# Design review: a minibinder against a DUF4826 domain-containing protein

The target is a DUF4826 domain-containing protein from Pseudomonadota.

Target sequence: MTQPQAMSQEEMTQWVRAQFQRANKHLAENGVIFDSVVTEECRYLAPYVAVWKIKSLDNKFYWVISGDLPCDYMPYESENSARDALRRFSFKWQLKAQEIEESNNLDNTQKQFAEMLVTRAEGLYALYNQQDLWTEIKGGKA

Starting binder: MKILTAEQFFRLFKRLMRRYYKDFKDDPYEFAEEVIDLLFSAGIMKIDPENQELIKKVIKKFKKYFEENGKLFLLKR

This is the structural model for those sequences.
């Protein structure tokens, strides 16, 4: 008896395309108009997370994250990488969760969102710390 | 860029230590340096005279906090 296997190549391709559509939609919702993907600097681990480096029409660069987690984005900083972006999103989400938890009139929906942010942030930091994911990685794959 | 009060920064710092310390429990000061470096190099805080004084205050609080509470992170799960 074999356990379920990882995604097929076709399934992985479809997942990656769907995550790009989510990432692009998220940028558009935040007023960032997509121009191109810096493919060689993107990293993904289907079905969990994709990190995109995106160039906007005004020639700015952004890191965008999507997957089994909320979409988010941040400006690209010189010399940083997809690995560094994971760590930065992790810390950013911990800060956001702290702000939610400390807000007045915290309701159950906000509490659940903050708890999810914390859980996903810890996952990102765990991925950041898996050294073998980053020493042999080429673009398009975690 | 986000400007945090020293208290907000210290609370965030304690939060990160509590949740992420497991990966650096042999050297908590190395992890603390990583957090400080990231917050400044990631553009969350910019280097200027006010940020330098905030950093000094946070570093002093962090050293005191770890001297008094560092072993507590090793006991939590």

All structures and binding outcomes here are computed predictions, not measurements.

## Trial 1: R11Q+L16R

For binding to the target, R11Q+L16R is predicted to be detrimental. In the starting design, the first incumbent, both residues sit on helix 1: R11 forms a salt bridge with target E102, and L16 packs against target F91 and Q94. The variant has no reliable pose. Either the lost charge pair or the new charge beside an aromatic ring could be responsible.

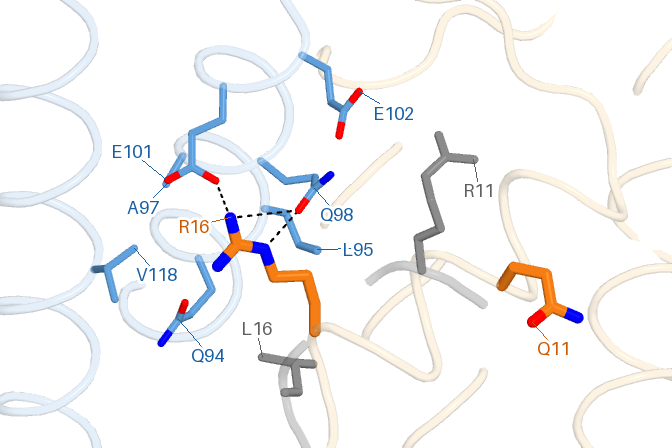
R11Q+L16R near target Q94, Q98 and E102, with old side chains in gray, new ones in orange and target residues in blue. Dashes in these pictures mark polar contacts in a single prediction; the text counts only contacts that most of the models share.

## Trial 2: L16K

Should the binder carry L16K, its affinity is expected to fall. The leucine's contacts with target F91 and Q94 give way to an uncertain placement of the whole binder. Lysine probably pays a price for shedding water in a spot that suits a nonpolar side chain.

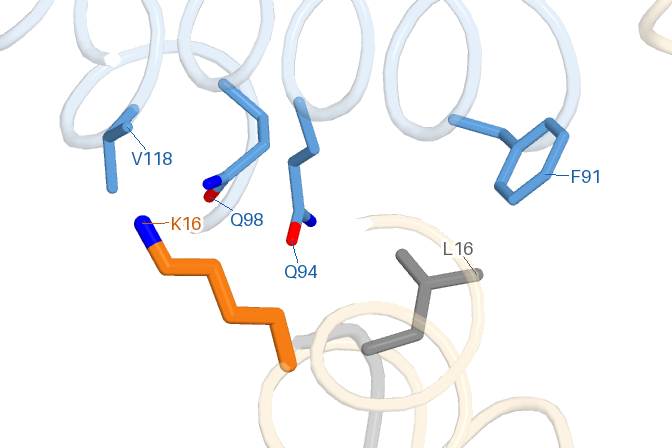
L16K with target F91, Q94, Q98 and V118.

## Trial 3: L12I+R15Q

With L12I+R15Q, predicted binding weakens. On helix 1, L12 rests on target L95 and makes a backbone hydrogen bond with Q98. Binder R15 lies against target Q94 and Q98, hydrogen-bonds to Q94 and pairs with E101. The variant does not dock convincingly. Isoleucine branches closer to the backbone, and glutamine gives up arginine's charge and reach, but their effects cannot be separated.

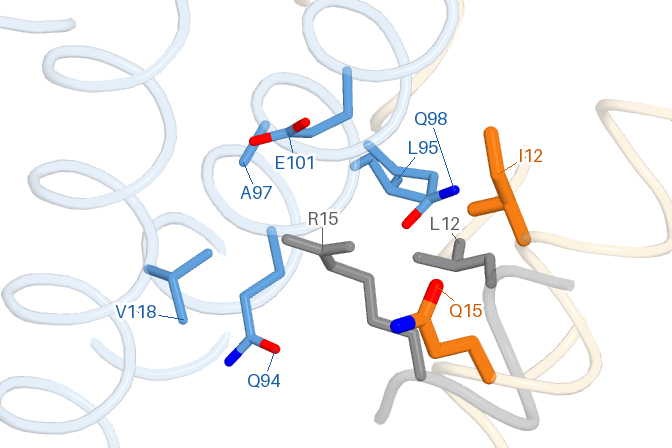
L12I+R15Q with target Q94, L95, Q98 and E101.

## Trial 4: L16F+R19Q

Applied to this binder, L16F+R19Q is predicted to be detrimental to binding. R19, a helical turn beyond L16, packs against target V118 and forms a salt bridge with E122. Glutamine cannot keep that charge pair, while phenylalanine adds bulk beside target F91. With no dependable pose, either remains a possible cause.

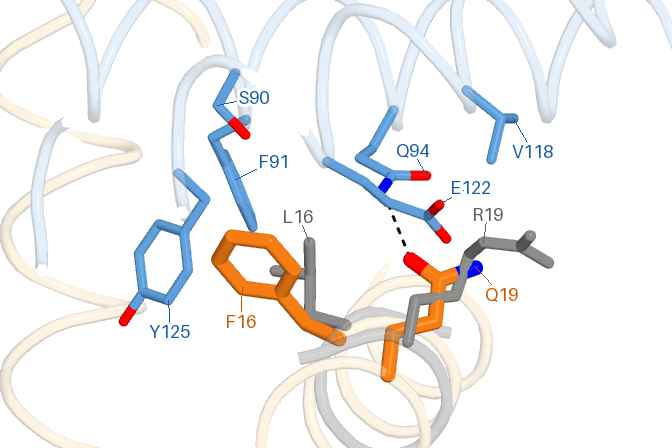
L16F+R19Q with target F91, Q94, V118 and E122.

## Trial 5: L16M+Y20W

The computed binding call for L16M+Y20W is a loss. Y20, also on helix 1, hydrogen-bonds to target S90 and Q94 and packs against F91 and Y125. Tryptophan is larger and lacks the hydroxyl, and methionine is more flexible than leucine. Both may disturb the fit around target F91, though the variant's placement is too uncertain to tell.

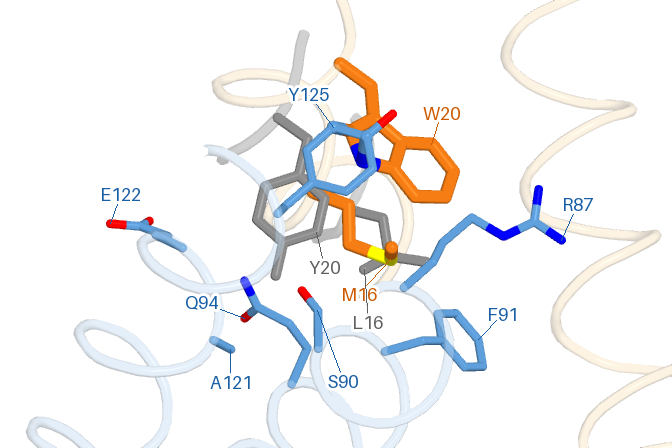
L16M+Y20W with target S90, F91, Q94 and Y125.

## Trial 6: F31L

The F31L variant is predicted to engage the target about as strongly as the incumbent, which stays in place. On helix 2, F31 only grazes target Y125, and the leucine only grazes target F91. Trading one marginal nonpolar contact for another appears to matter little.

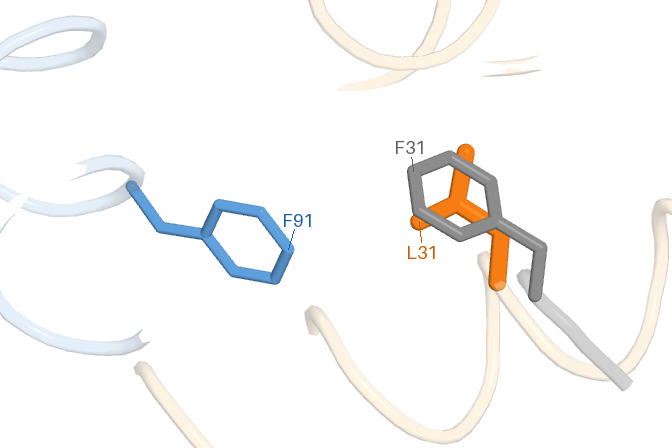
F31L beside target F91, with the old binder laid onto the new pose.

## Trial 7: R15Q+L16K

For binding, R15Q+L16K is expected to be detrimental. It removes the charge that pairs with target E101 and puts a charge where leucine meets target F91, and no credible pose results. L16K is already unfavorable alone, so this trial says little about R15Q.

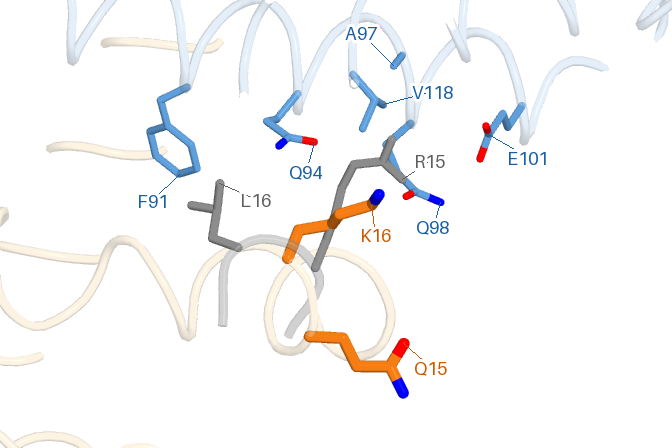
R15Q+L16K with target F91, Q94, Q98 and E101.

## Trial 8: L16F

Should the binder carry L16F alone, its predicted affinity falls. Leucine packs against target F91 and Q94, whereas the phenylalanine variant finds no reliable placement. Being nonpolar is apparently not enough. Taken with the lysine result, this suggests that the site prefers leucine's size and shape as well as its chemistry.

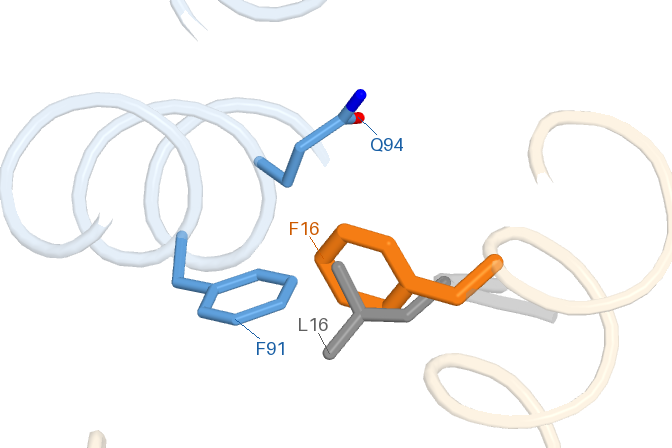
L16F with target F91 and Q94.

## Trial 9: R19W+F24M

With R19W+F24M, modelled binding weakens. Tryptophan cannot reproduce R19's salt bridge with target E122, while F24, on helix 1, has only a glancing contact with target Y125 to lose. That makes R19W the likelier cause, but it is not tested alone and the variant's pose is unresolved.

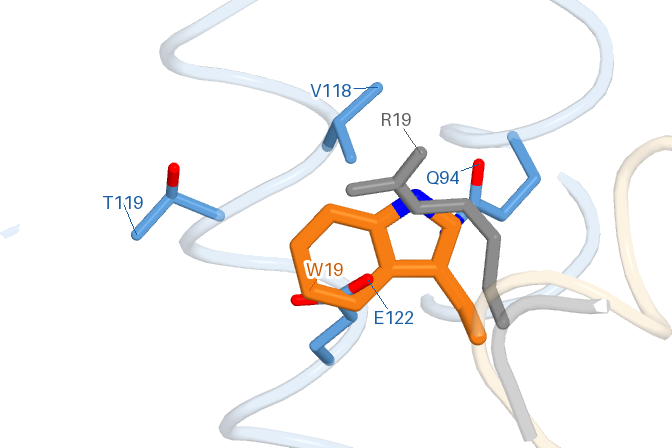
R19W with target Q94, V118, T119 and E122, the variant laid onto the earlier design's pose.

## Trial 10: Y20S

Applied to this binder, Y20S is predicted to be roughly neutral, and it is not carried forward. Serine keeps none of the tyrosine's contacts, and binder D23 loses its hydrogen bond to target N129. However, the neighboring binder residue Y21 steps in, hydrogen-bonding to target S90 and Q94 and packing against F91. This compensation probably masks the value of a tyrosine at that patch.

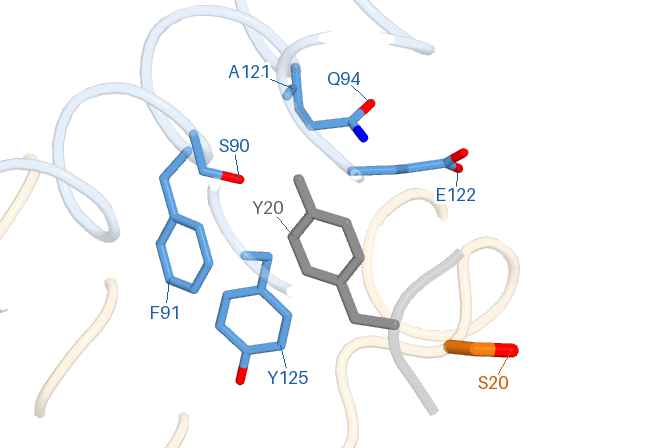
Y20S with target S90, F91, Q94 and Y125.

## Trial 11: K2D

The predicted binding call for K2D is a loss. K2, in the N-terminal loop, forms a salt bridge with target E99, and the aspartate variant has no trustworthy pose. Reversing the charge plausibly turns attraction into repulsion along an acidic stretch of the target.

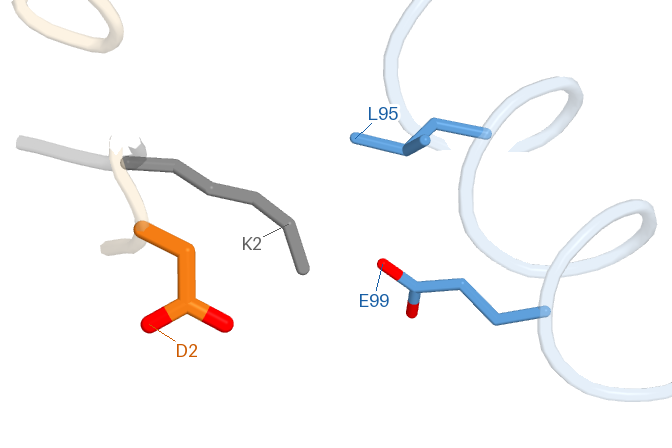
K2D with target L95 and E99, the variant laid onto the earlier design's pose.

## Trial 12: L38F

The L38F variant is predicted to engage the target more strongly, and it becomes the incumbent. On helix 2, leucine packs against target R87, R88 and F91. Phenylalanine keeps R88 and F91 and reaches K92 in place of R87, while binder F31 also settles against F91. The broad ring seems well suited to a surface formed by an aromatic residue and the nonpolar stems of basic side chains.

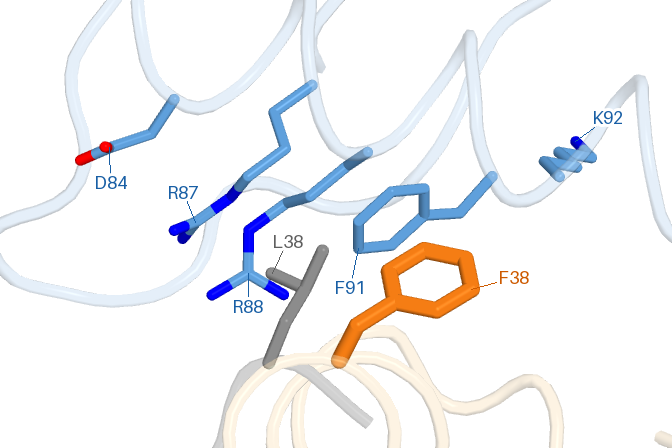
L38F with target R87, R88, F91 and K92.

## Trial 13: L12F

For binding, L12F is predicted to be beneficial, and it joins L38F in the incumbent. By this stage L12 packs only against target L95, whereas phenylalanine spans F91, Q94, L95 and Q98. Binder E34 also picks up a contact with target R87. The ring likely fills space along the target helix that leucine leaves open, room that position 16 appears to lack.

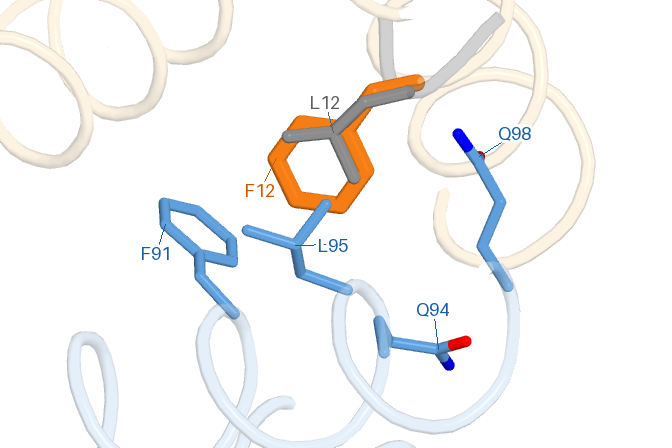
L12F with target F91, Q94, L95 and Q98.

## Trial 14: F31S+L72E

Should the binder carry F31S+L72E, its predicted affinity rises sharply, and both replacements enter the incumbent. Serine gives up F31's packing against target F91, and position 72, on helix 3, has no stable target contact before or after.

The binder instead shifts its pose. Its L4 now packs against target E99 and E102, and its Q8 against E102. Meanwhile binder F12 loses target F91, and binder R15 loses its hydrogen bonds to Q94. The benefit seems indirect, perhaps a reseating of the helices, but the contacts do not explain its size and neither replacement can take the credit alone.

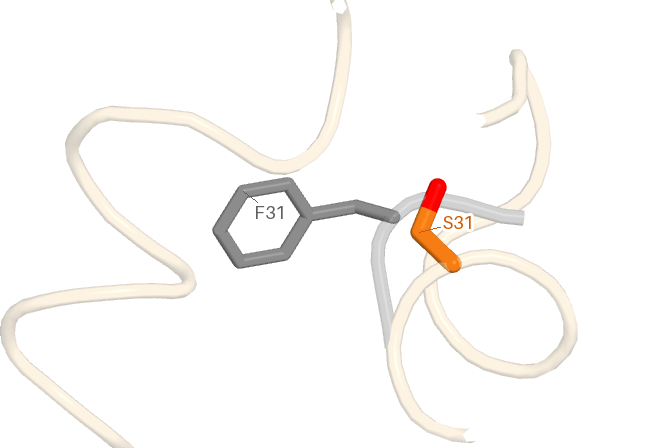
F31S, with the old binder laid onto the new pose and no target residue close enough to draw.

## Trial 15: R19N+D23I

With R19N+D23I, predicted binding weakens greatly. In the incumbent, R19 hydrogen-bonds to target Q94 and pairs with E122, while D23, further along helix 1, packs against and hydrogen-bonds to target Y125. Asparagine is short and uncharged, and isoleucine's side chain cannot hydrogen-bond. The variant lacks a reliable pose, and either replacement could contribute.

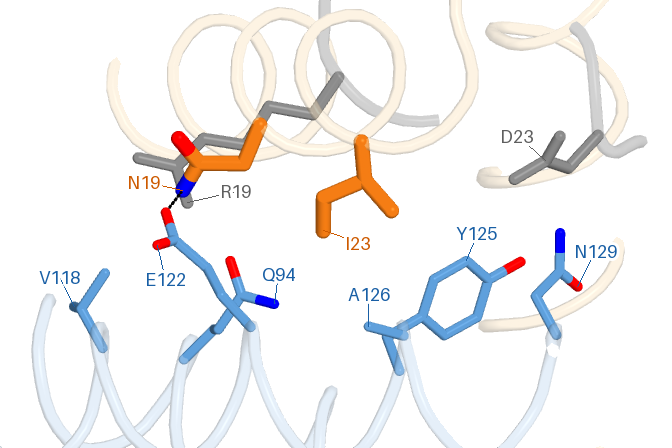
R19N+D23I with target Q94, E122, Y125 and N129.

## Trial 16: D23I

Applied alone, D23I is predicted to be strongly detrimental to binding. Isoleucine packs against target Y125 and A126 and makes a backbone hydrogen bond with N129, but the hydrogen bond to Y125 is gone. Binder R15, L16 and R19 gain packing against target Q98, Q94 and V118, respectively, while binder L4 and Q8 lose their hold on the E99 and E102 patch.

The added packing does not compensate, which suggests that aspartate helps maintain the favorable pose. D23I could also account for the previous trial's loss, leaving the effect of R19N unknown.

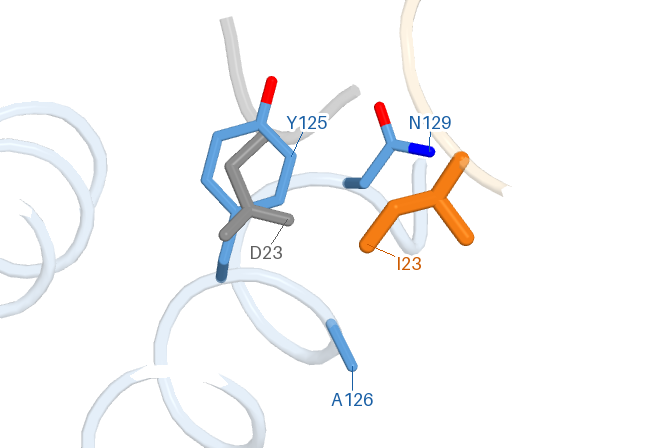
D23I with target Y125, A126 and N129, the old binder laid onto the new pose.

## The final design

The best design overall carries L12F+F31S+L38F+L72E. It is predicted to bind far better than the start, with a confidently modelled interface.

Final binder: MKILTAEQFFRFFKRLMRRYYKDFKDDPYESAEEVIDFLFSAGIMKIDPENQELIKKVIKKFKKYFEENGKEFLLKR

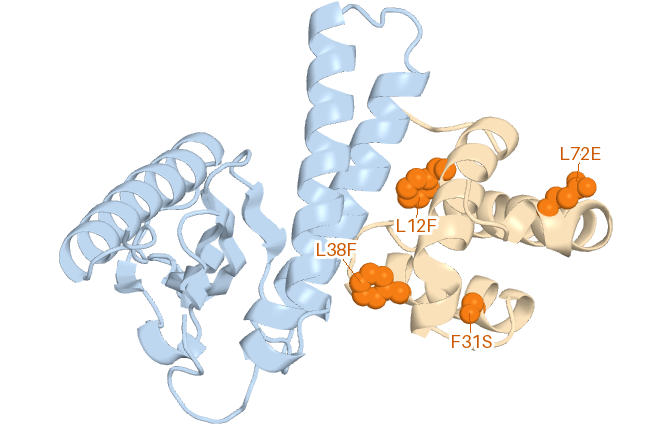
The final complex, with the target in pale blue, the binder in pale orange and side chains that differ from the start as orange spheres.

## What this target wants from a binder

The predictions favor a nonpolar core around target F91 and L95, with side chains matched to the available space. Phenylalanine suits binder positions 12 and 38, while position 16 does better with leucine than with phenylalanine or lysine. Binder F9, F24, L39 and I44 add to the modelled packing. A tyrosine near target F91 and Q94 also appears useful, supplied by binder Y20 or, in its absence, Y21.

Around that core, the predictions favor positive charge facing the target's glutamates: binder R11 with E102, R15 with E101, R19 with E122, and K2 near E99. The arginines are only ever replaced alongside other residues, so their individual importance is inferred. At either end of the interface, the preferred pose has binder D23 hydrogen-bonded to target Y125, and binder L4 and Q8 against the acidic patch. S31 and E72 are best kept as a pair, since their predicted benefit is only seen together.

The clearest things to avoid, by these predictions, are a negative charge at binder position 2, charge or extra bulk at 16, and a nonpolar replacement such as isoleucine at 23.